# Designing a minibinder against a Helcococcus acetyltransferase

The target was the [ribosomal protein bS18]-alanine N-acetyltransferase from Helcococcus.

Target sequence: MSNREFVEIDEKYIDFLVEMEKDFQNPWPLEGFFLEMENEFTKSIGLCIDGILVGYMFYSEYLDEVNINHFVIDTKYRKKGYASEIMQELLKRINKKQLIYLEVRTDNIAAINLYKKFGLEIINTRKNYYTDGQDAYIMQRDRKEEL

Starting binder sequence: MSERDKEIAQEAYVALQRVLRFGDIDTLEAEAREIFDEYAQDIEDVERFRRDFEGAFLAHYYNQ

Backbone model:
């Protein structure tokens, strides 16, 4: 049976992070990871399958706002539902009265579709947001009202 | 961080995030600096706040 575990991302995962970021369109430099690991309001969700880190998310909580700062799945482990598992774990950790925000490249159709499945909607387009001239969508999941 | 510093910092980060989402891209860095300067006046551990605030800005700046 596969052993799956959610972990906080710390320095022991650095080799995994460096390798996974090589294929990401918006890689964080190593210094960015250390700054976020030390930020008191920033948290992470790593997914390990049999001791192998297959993906991770960094998110921040400021008052009632949750910001997905970075979200990566190792290319070798894509299309196996691991991104959905990490999103589900995020939703378990946060309050339904919190908003979720993120930026995503407008050409990243797979990520946009994933976020829509989890209730996020496009609320703004930021022209030329990325250094290669690509636009970003700002996506939001609005807070949920009490039933 | 003290609980007071945490409360002030969270307001500063919300303000920062709104500038990142909706602000003028040509003045983004200047607006972020103005937010830092405004909130830092009430922060006890300014050195930690500066580092963390800069990190929060750079987390999204690398997408540019």
């Amino acid at each position: 049976m596969s052993n799956r575990e959610f972990v906080e991302i710390d320095e022991k995962y650095i080799d995994f992070l460096v390798e996974m970021e090589k294929d990401f369109q918006n890689p964080w430099p190593l210094e960015g990871f250390f700054l976020e690991m030390e930020n008191e309001f920033t948290k992470s969700i790593g997914l390990c399958i049999d001791g192998i880190l297959v993906g991770y998310m960094f998110y921040s909580e400021y008052l009632d706002e949750v910001n997905i700062n970075h979200f990566v799945i190792d290319t070798k482990y894509r299309k196996k539902g691991y991104a959905s598992e990490i999103m589900q774990e995020l939703l378990k950790r946060i309050n339904k009265k919190q908003l979720i925000y993120l930026e995503v490249r407008t050409d990243n159709i797979a990520a946009i579709n994933l976020y829509k499945k989890f209730g996020l909607e496009i609320i703004n387009t930021r022209k030329n947001y990325y250094t290669d001239g690509q636009d970003a969508y700002i996506m939001q999941r609005d807070r949920k009202e009490e039933l | 961080m003290s609980e007071r510093d945490k409360e002030i910092a969270q307001e500063a980060y919300v303000a920062l995030q709104r500038v990142l989402r909706f602000g003028d891209i040509d003045t983004l860095e200047a607006e972020a600096r103005e937010i830092f300067d405004e909130y830092a006046q009430d922060i006890e551990d300014v050195e930690r706040f500066r580092r963390d605030f800069e990190g929060a800005f750079l987390a999204h700046y690398y997408n540019q």

All structures and binding effects described here were computed rather than measured, so however plausible, they remain predictions.

## Design 1: Leu58 to Lys

Substituting the binder's Leu58 to Lys had no predicted effect on binding. This helix 3 leucine only grazed the target's Leu35, whereas lysine formed a salt bridge with the target's Glu31. An exposed ion pair competes with water, which may explain the lack of benefit. The starting sequence remained the template, the best design so far, on which each new substitution was made.

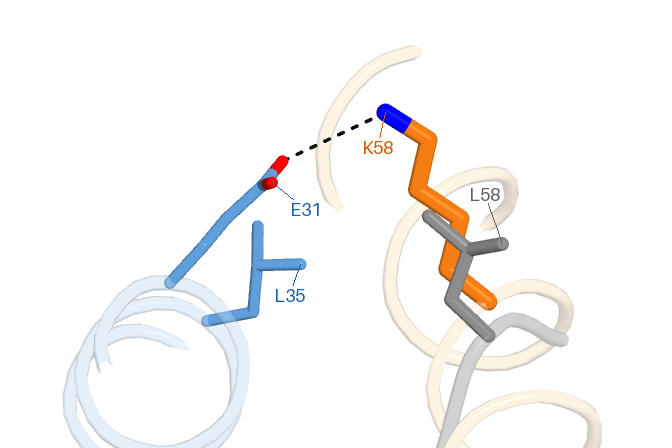
Leu58 to Lys near the target's Glu31 and Leu35, with the old side chain gray, the new one orange and target residues blue. Here and below, any dashes link polar atoms that lie close in one sampled model; only those that persist from model to model count as bonds in the text.

## Design 2: Lys6 to Ser

The design carrying Lys6 to Ser matched the template in predicted binding and was not kept. In helix 1, lysine had rested against the target's Glu40 and Phe41, forming a salt bridge with the glutamate. The short, neutral serine hardly reached either, suggesting that these contacts were dispensable.

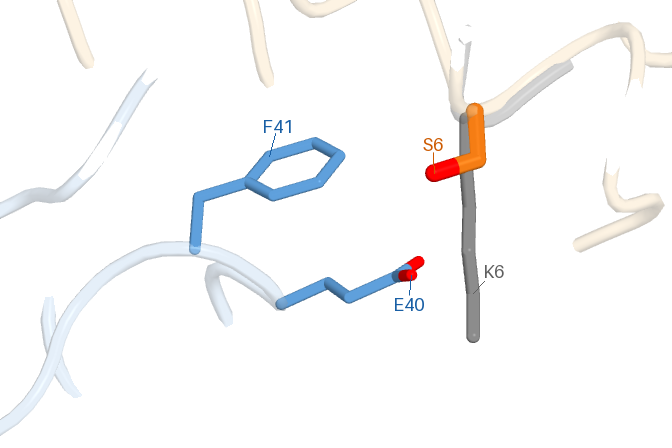
Lys6 to Ser beside the target's Glu40 and Phe41.

## Design 3: Glu11 to Asp

Modeling suggested that, upon changing Glu11 to Asp, the binder retained its affinity. Both acids only brushed the target's Leu63 from helix 1, so shortening the side chain probably sacrificed little. New contacts appeared elsewhere, including binder Arg51 against target Leu35, but the template kept Glu11.

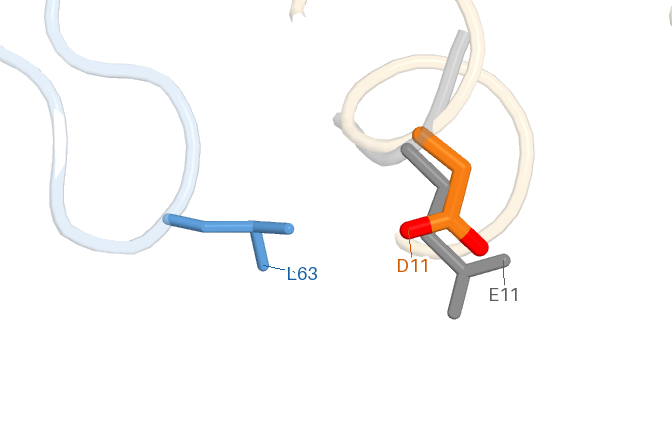
Glu11 to Asp near the target's Leu63.

## Design 4: Gln17 to Leu

Gln17 to Leu appeared inconsequential for predicted binding and was set aside. Both residues lay against the target's Tyr62 and Asn67, so this helix 1 position apparently did not need an amide. Nearby, binder Arg18 lost its salt bridge to target Glu65 without an evident net cost.

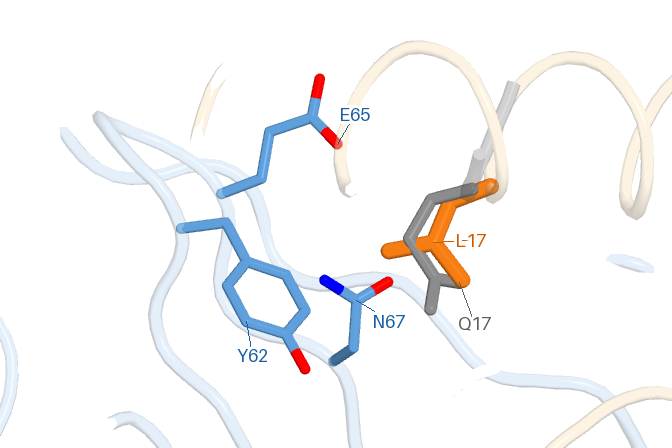
Gln17 to Leu with the target's Tyr62, Glu65 and Asn67.

## Design 5: Leu28 to Arg

With Leu28 to Arg, computed binding held steady, and the template stood. This helix 2 position traded a faint contact with the target's Arg126 for an equally faint one with Tyr129. Among other shifts, binder Arg21 switched its salt bridge from target Glu65 to Glu103, perhaps a roughly even exchange.

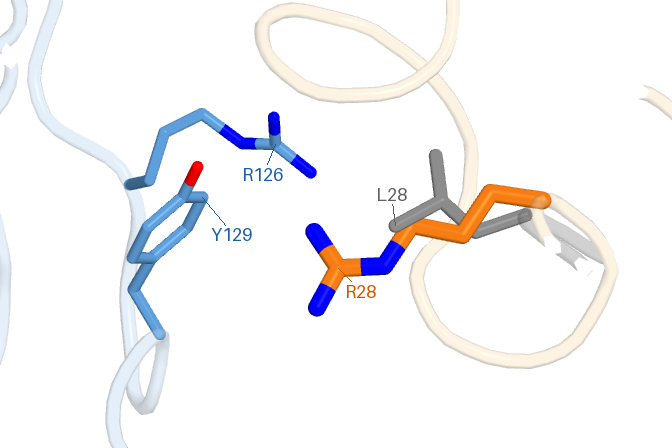
Leu28 to Arg near the target's Arg126 and Tyr129.

## Design 6: Arg48 to Asn

With Arg48 to Asn, the binder was expected to hold the target much as before. Arginine had reached from helix 3 to form a salt bridge with the target's Glu40, while asparagine made no lasting contact. A new hydrogen bond from binder Asp52 to the Glu40 backbone may have compensated. Arg48 stayed.

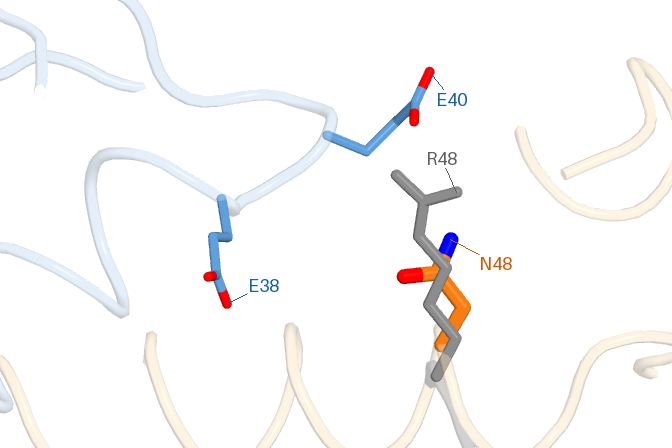
Arg48 to Asn near the target's Glu38 and Glu40.

## Design 7: Gln17 to Lys

Gln17 to Lys made no difference to predicted binding and was dropped. Lysine met the target's Tyr62 and Asn67 just as glutamine had, and binder Arg21 gained a salt bridge with target Glu103. Since polar, nonpolar and charged residues fared alike at position 17, their shared hydrocarbon stem may have been sufficient.

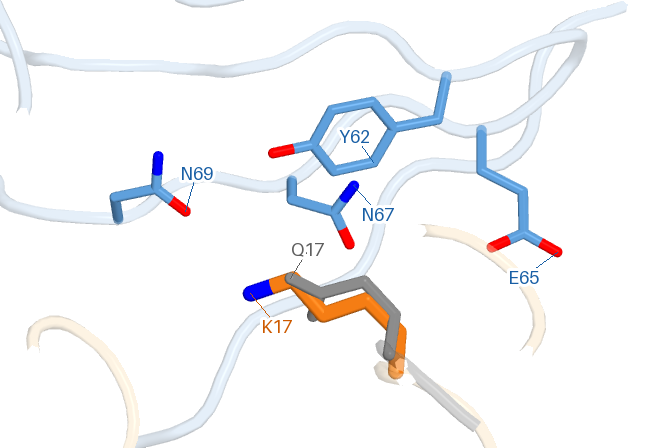
Gln17 to Lys with the target's Tyr62, Glu65, Asn67 and Asn69.

## Design 8: Phe22 to Tyr

The Phe22 to Tyr design was computed to be level with the template and did not replace it. At the end of helix 1, phenylalanine had nestled against the target's Ile123 and Asn124. Tyrosine only skimmed these and Arg126, and binder Gln64 lost its main-chain pairing with target Thr131. The added hydroxyl brought no apparent benefit.

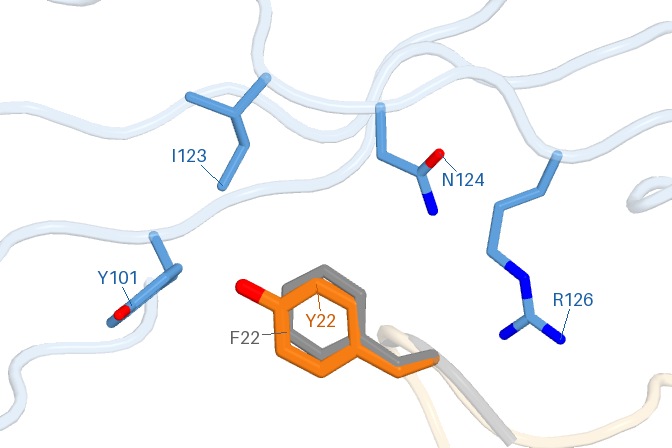
Phe22 to Tyr with the target's Tyr101, Ile123, Asn124 and Arg126.

## Design 9: Leu28 to Tyr

Modeling indicated that affinity was preserved upon changing Leu28 to Tyr. The ring, like leucine, made only glancing contact with the target's Arg126. Together with the arginine variant, this suggested that position 28 was too peripheral to matter much, and the template kept its leucine.

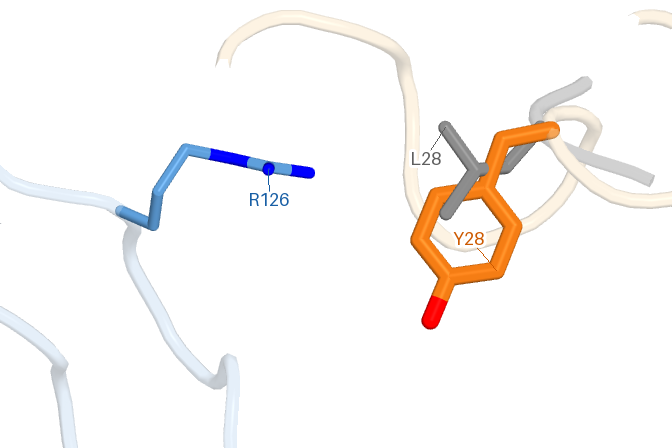
Leu28 to Tyr near the target's Arg126.

## Design 10: Ile25 to Val

Ile25 to Val appeared neutral for computed binding and was not adopted. From the loop after helix 1, both branched side chains leaned on the target's Tyr129, so isoleucine's extra carbon seemed unnecessary. The binder also lost the Arg18 salt bridge to target Glu65 and the Gln64 hydrogen bonds to target Thr131, without a clear penalty.

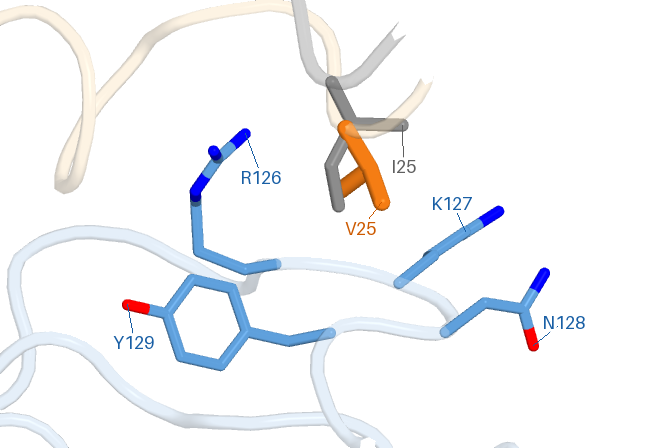
Ile25 to Val beside the target's Arg126, Lys127, Asn128 and Tyr129.

## Design 11: Tyr62 to Met

With the binder's Tyr62 changed to Met, predicted binding stayed about the same. The helix 3 tyrosine had covered the target's Trp28, Pro29 and Gly32, whereas flexible methionine found no stable partner. Binder Asn63 came to rest against Trp28, possibly offsetting the loss. The tyrosine was retained.

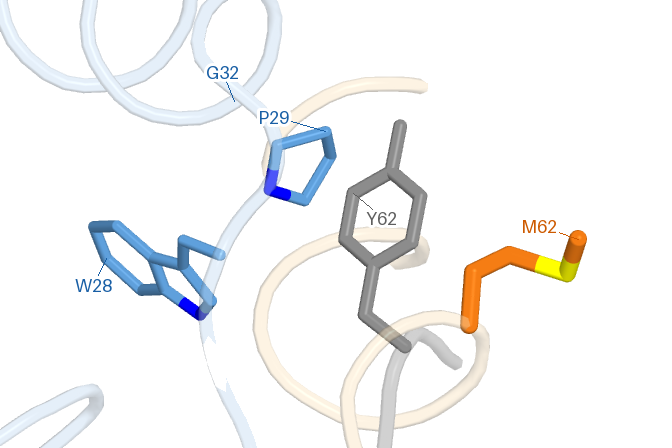
Binder Tyr62 to Met near the target's Trp28, Pro29 and Gly32.

## Design 12: Gly23 to Met

With Gly23 to Met, the binder was predicted to bind less avidly, and the substitution was rejected. Both residues hydrogen-bonded through their backbone to the target's Arg126, so the contacts did not explain the decline. Position 23 begins the loop after helix 1, and glycine may have allowed a turn there that methionine would strain.

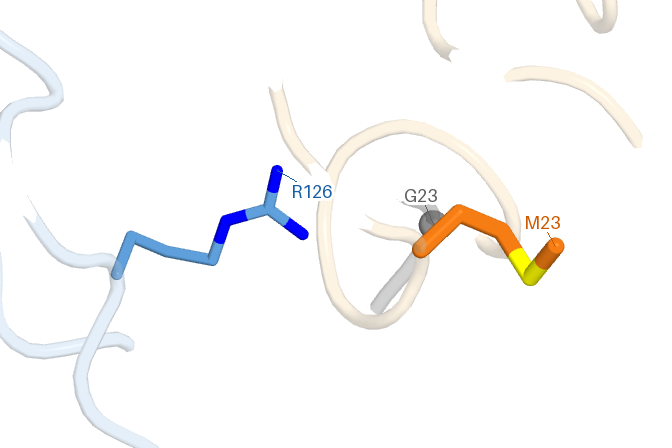
Gly23 to Met beside the target's Arg126.

## Design 13: Phe22 to Thr

Phe22 to Thr left predicted binding essentially unchanged. The small, polar threonine gave up the ring's packing against the target's Ile123 and Asn124 and just reached Arg126. As tyrosine had also loosened this packing without penalty, it probably contributed little. Phe22 remained in the template.

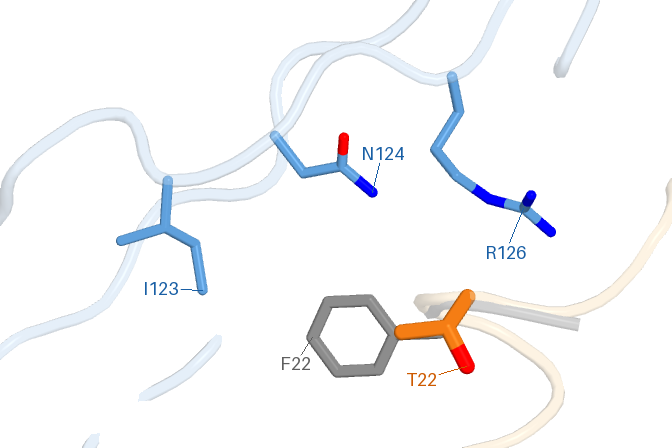
Phe22 to Thr with the target's Ile123, Asn124 and Arg126.

## Design 14: Ala59 to Val

The Ala59 to Val design outperformed the template in predicted binding and became the new template. From helix 3, alanine had touched only the target's Trp28, while valine reached Glu36 as well. Its two extra methyl groups plausibly filled space beside the tryptophan ring. Binder Asn63 also settled against Trp28, although that contact had appeared in earlier designs without a gain.

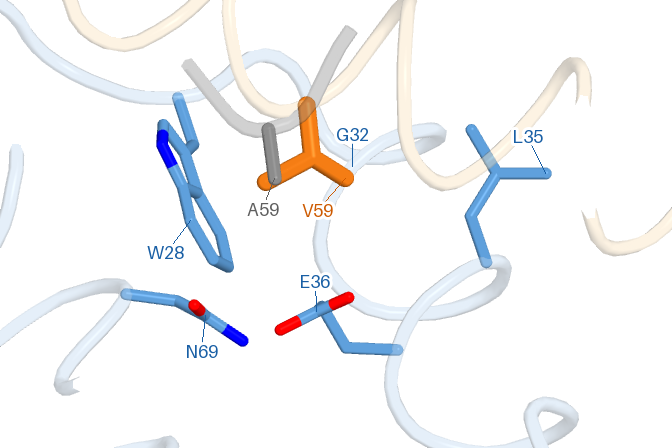
Ala59 to Val among the target's Trp28, Gly32, Leu35, Glu36 and Asn69.

## Design 15: Tyr13 to Met

Modeling suggested that, upon changing Tyr13 to Met, the binder gained affinity, and this design, which also carried Val59, became the template. Both helix 1 residues contacted the target's Phe41 and Tyr62, so the gain did not come from new partners at this position. Flexible, sulfur-containing methionine may have fitted those rings better than rigid tyrosine. Contacts also formed between binder Arg48 and target Glu40, and between binder Asp52 and target Asn39, consistent with closer seating of helix 3.

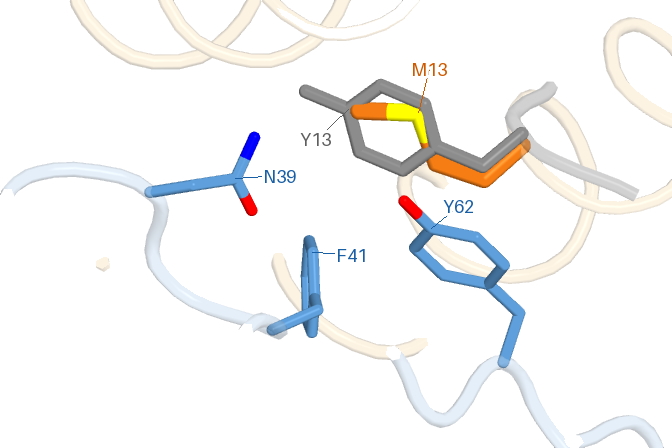
Tyr13 to Met with the target's Asn39, Phe41 and Tyr62.

## Design 16: Val59 to Ile

Val59 to Ile appeared to make little difference to predicted binding, so valine stayed. In the current template, valine contacted the target's Trp28, Leu35 and Glu36. Isoleucine exchanged Leu35 for Gly32, and binder Asn63 lost its contact with Trp28. The site seemed to accept either branched residue without rewarding the additional carbon.

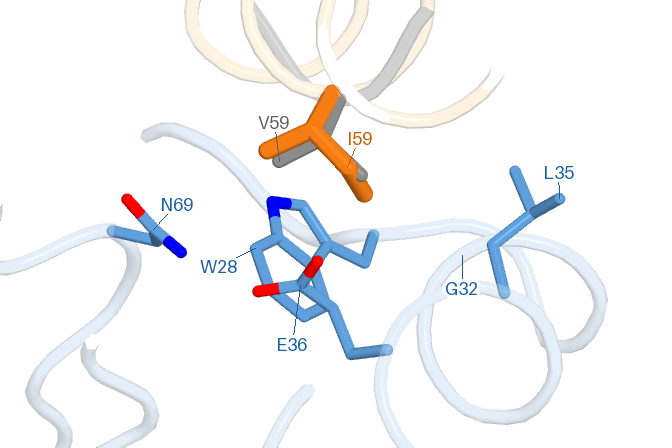
Val59 to Ile among the target's Trp28, Gly32, Leu35, Glu36 and Asn69.

## Design 17: Leu20 to Phe

With Leu20 to Phe, modeled binding held level, and the template was unchanged. This helix 1 position engaged the target's Arg126 through a backbone hydrogen bond, which either residue could supply. The larger ring found no packing partner on the target, which probably explained the tie.

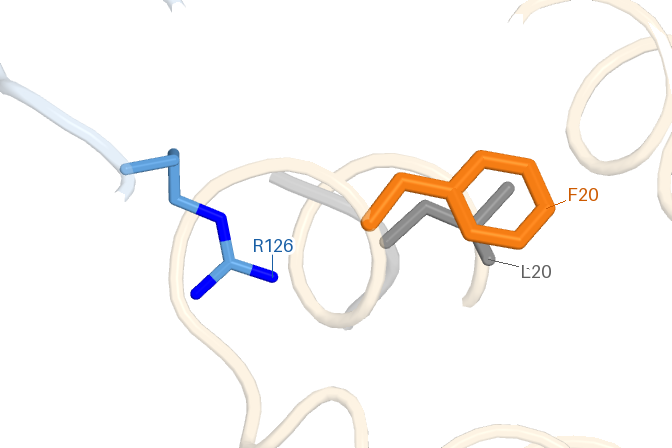
Leu20 to Phe near the target's Arg126.

## The final design and the target's preferences

Design 15 was the best overall, combining Ala59 to Val with Tyr13 to Met. It was predicted to bind far better than the starting sequence, and its interface was modeled with confidence.

Final binder sequence: MSERDKEIAQEAMVALQRVLRFGDIDTLEAEAREIFDEYAQDIEDVERFRRDFEGAFLVHYYNQ

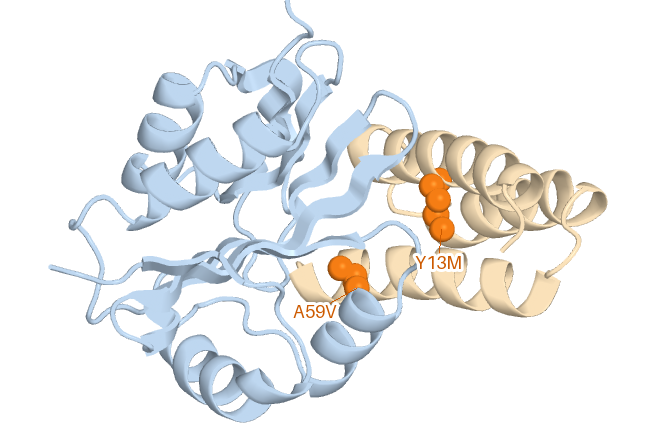
The final complex, with the target pale blue, the binder pale orange and the side chains that differ from the start as orange spheres.

The predictions favored well-fitted, medium-sized nonpolar side chains against the target's aromatic residues. Binder position 13 did better with methionine than tyrosine against target Phe41 and Tyr62. Position 59 did best with valine or isoleucine beside target Trp28 and Glu36.

Around these, binder Ala9, Gln10 and Val14 covered the target patch of Phe41, Tyr62 and Leu63, while Arg21 engaged target Glu65, Asn67, Tyr101 and Ile138. At the binder's C-terminal end, His60, Asn63 and Gln64 hydrogen-bonded to target Tyr129, Trp28 and Thr131, respectively. None of these positions was substituted, so their preferences remained untested.

The binder backbone at positions 20, 21 and 23 held target Arg126, and the predictions favored keeping Gly23, where methionine was the one substitution to avoid. Binder positions 17, 22 and 28 tolerated varied chemistry, and adding or removing a single salt bridge at positions 6, 48 or 58 changed little. In these models, the target rewarded a good nonpolar fit more than extra charge or bulk at the edges.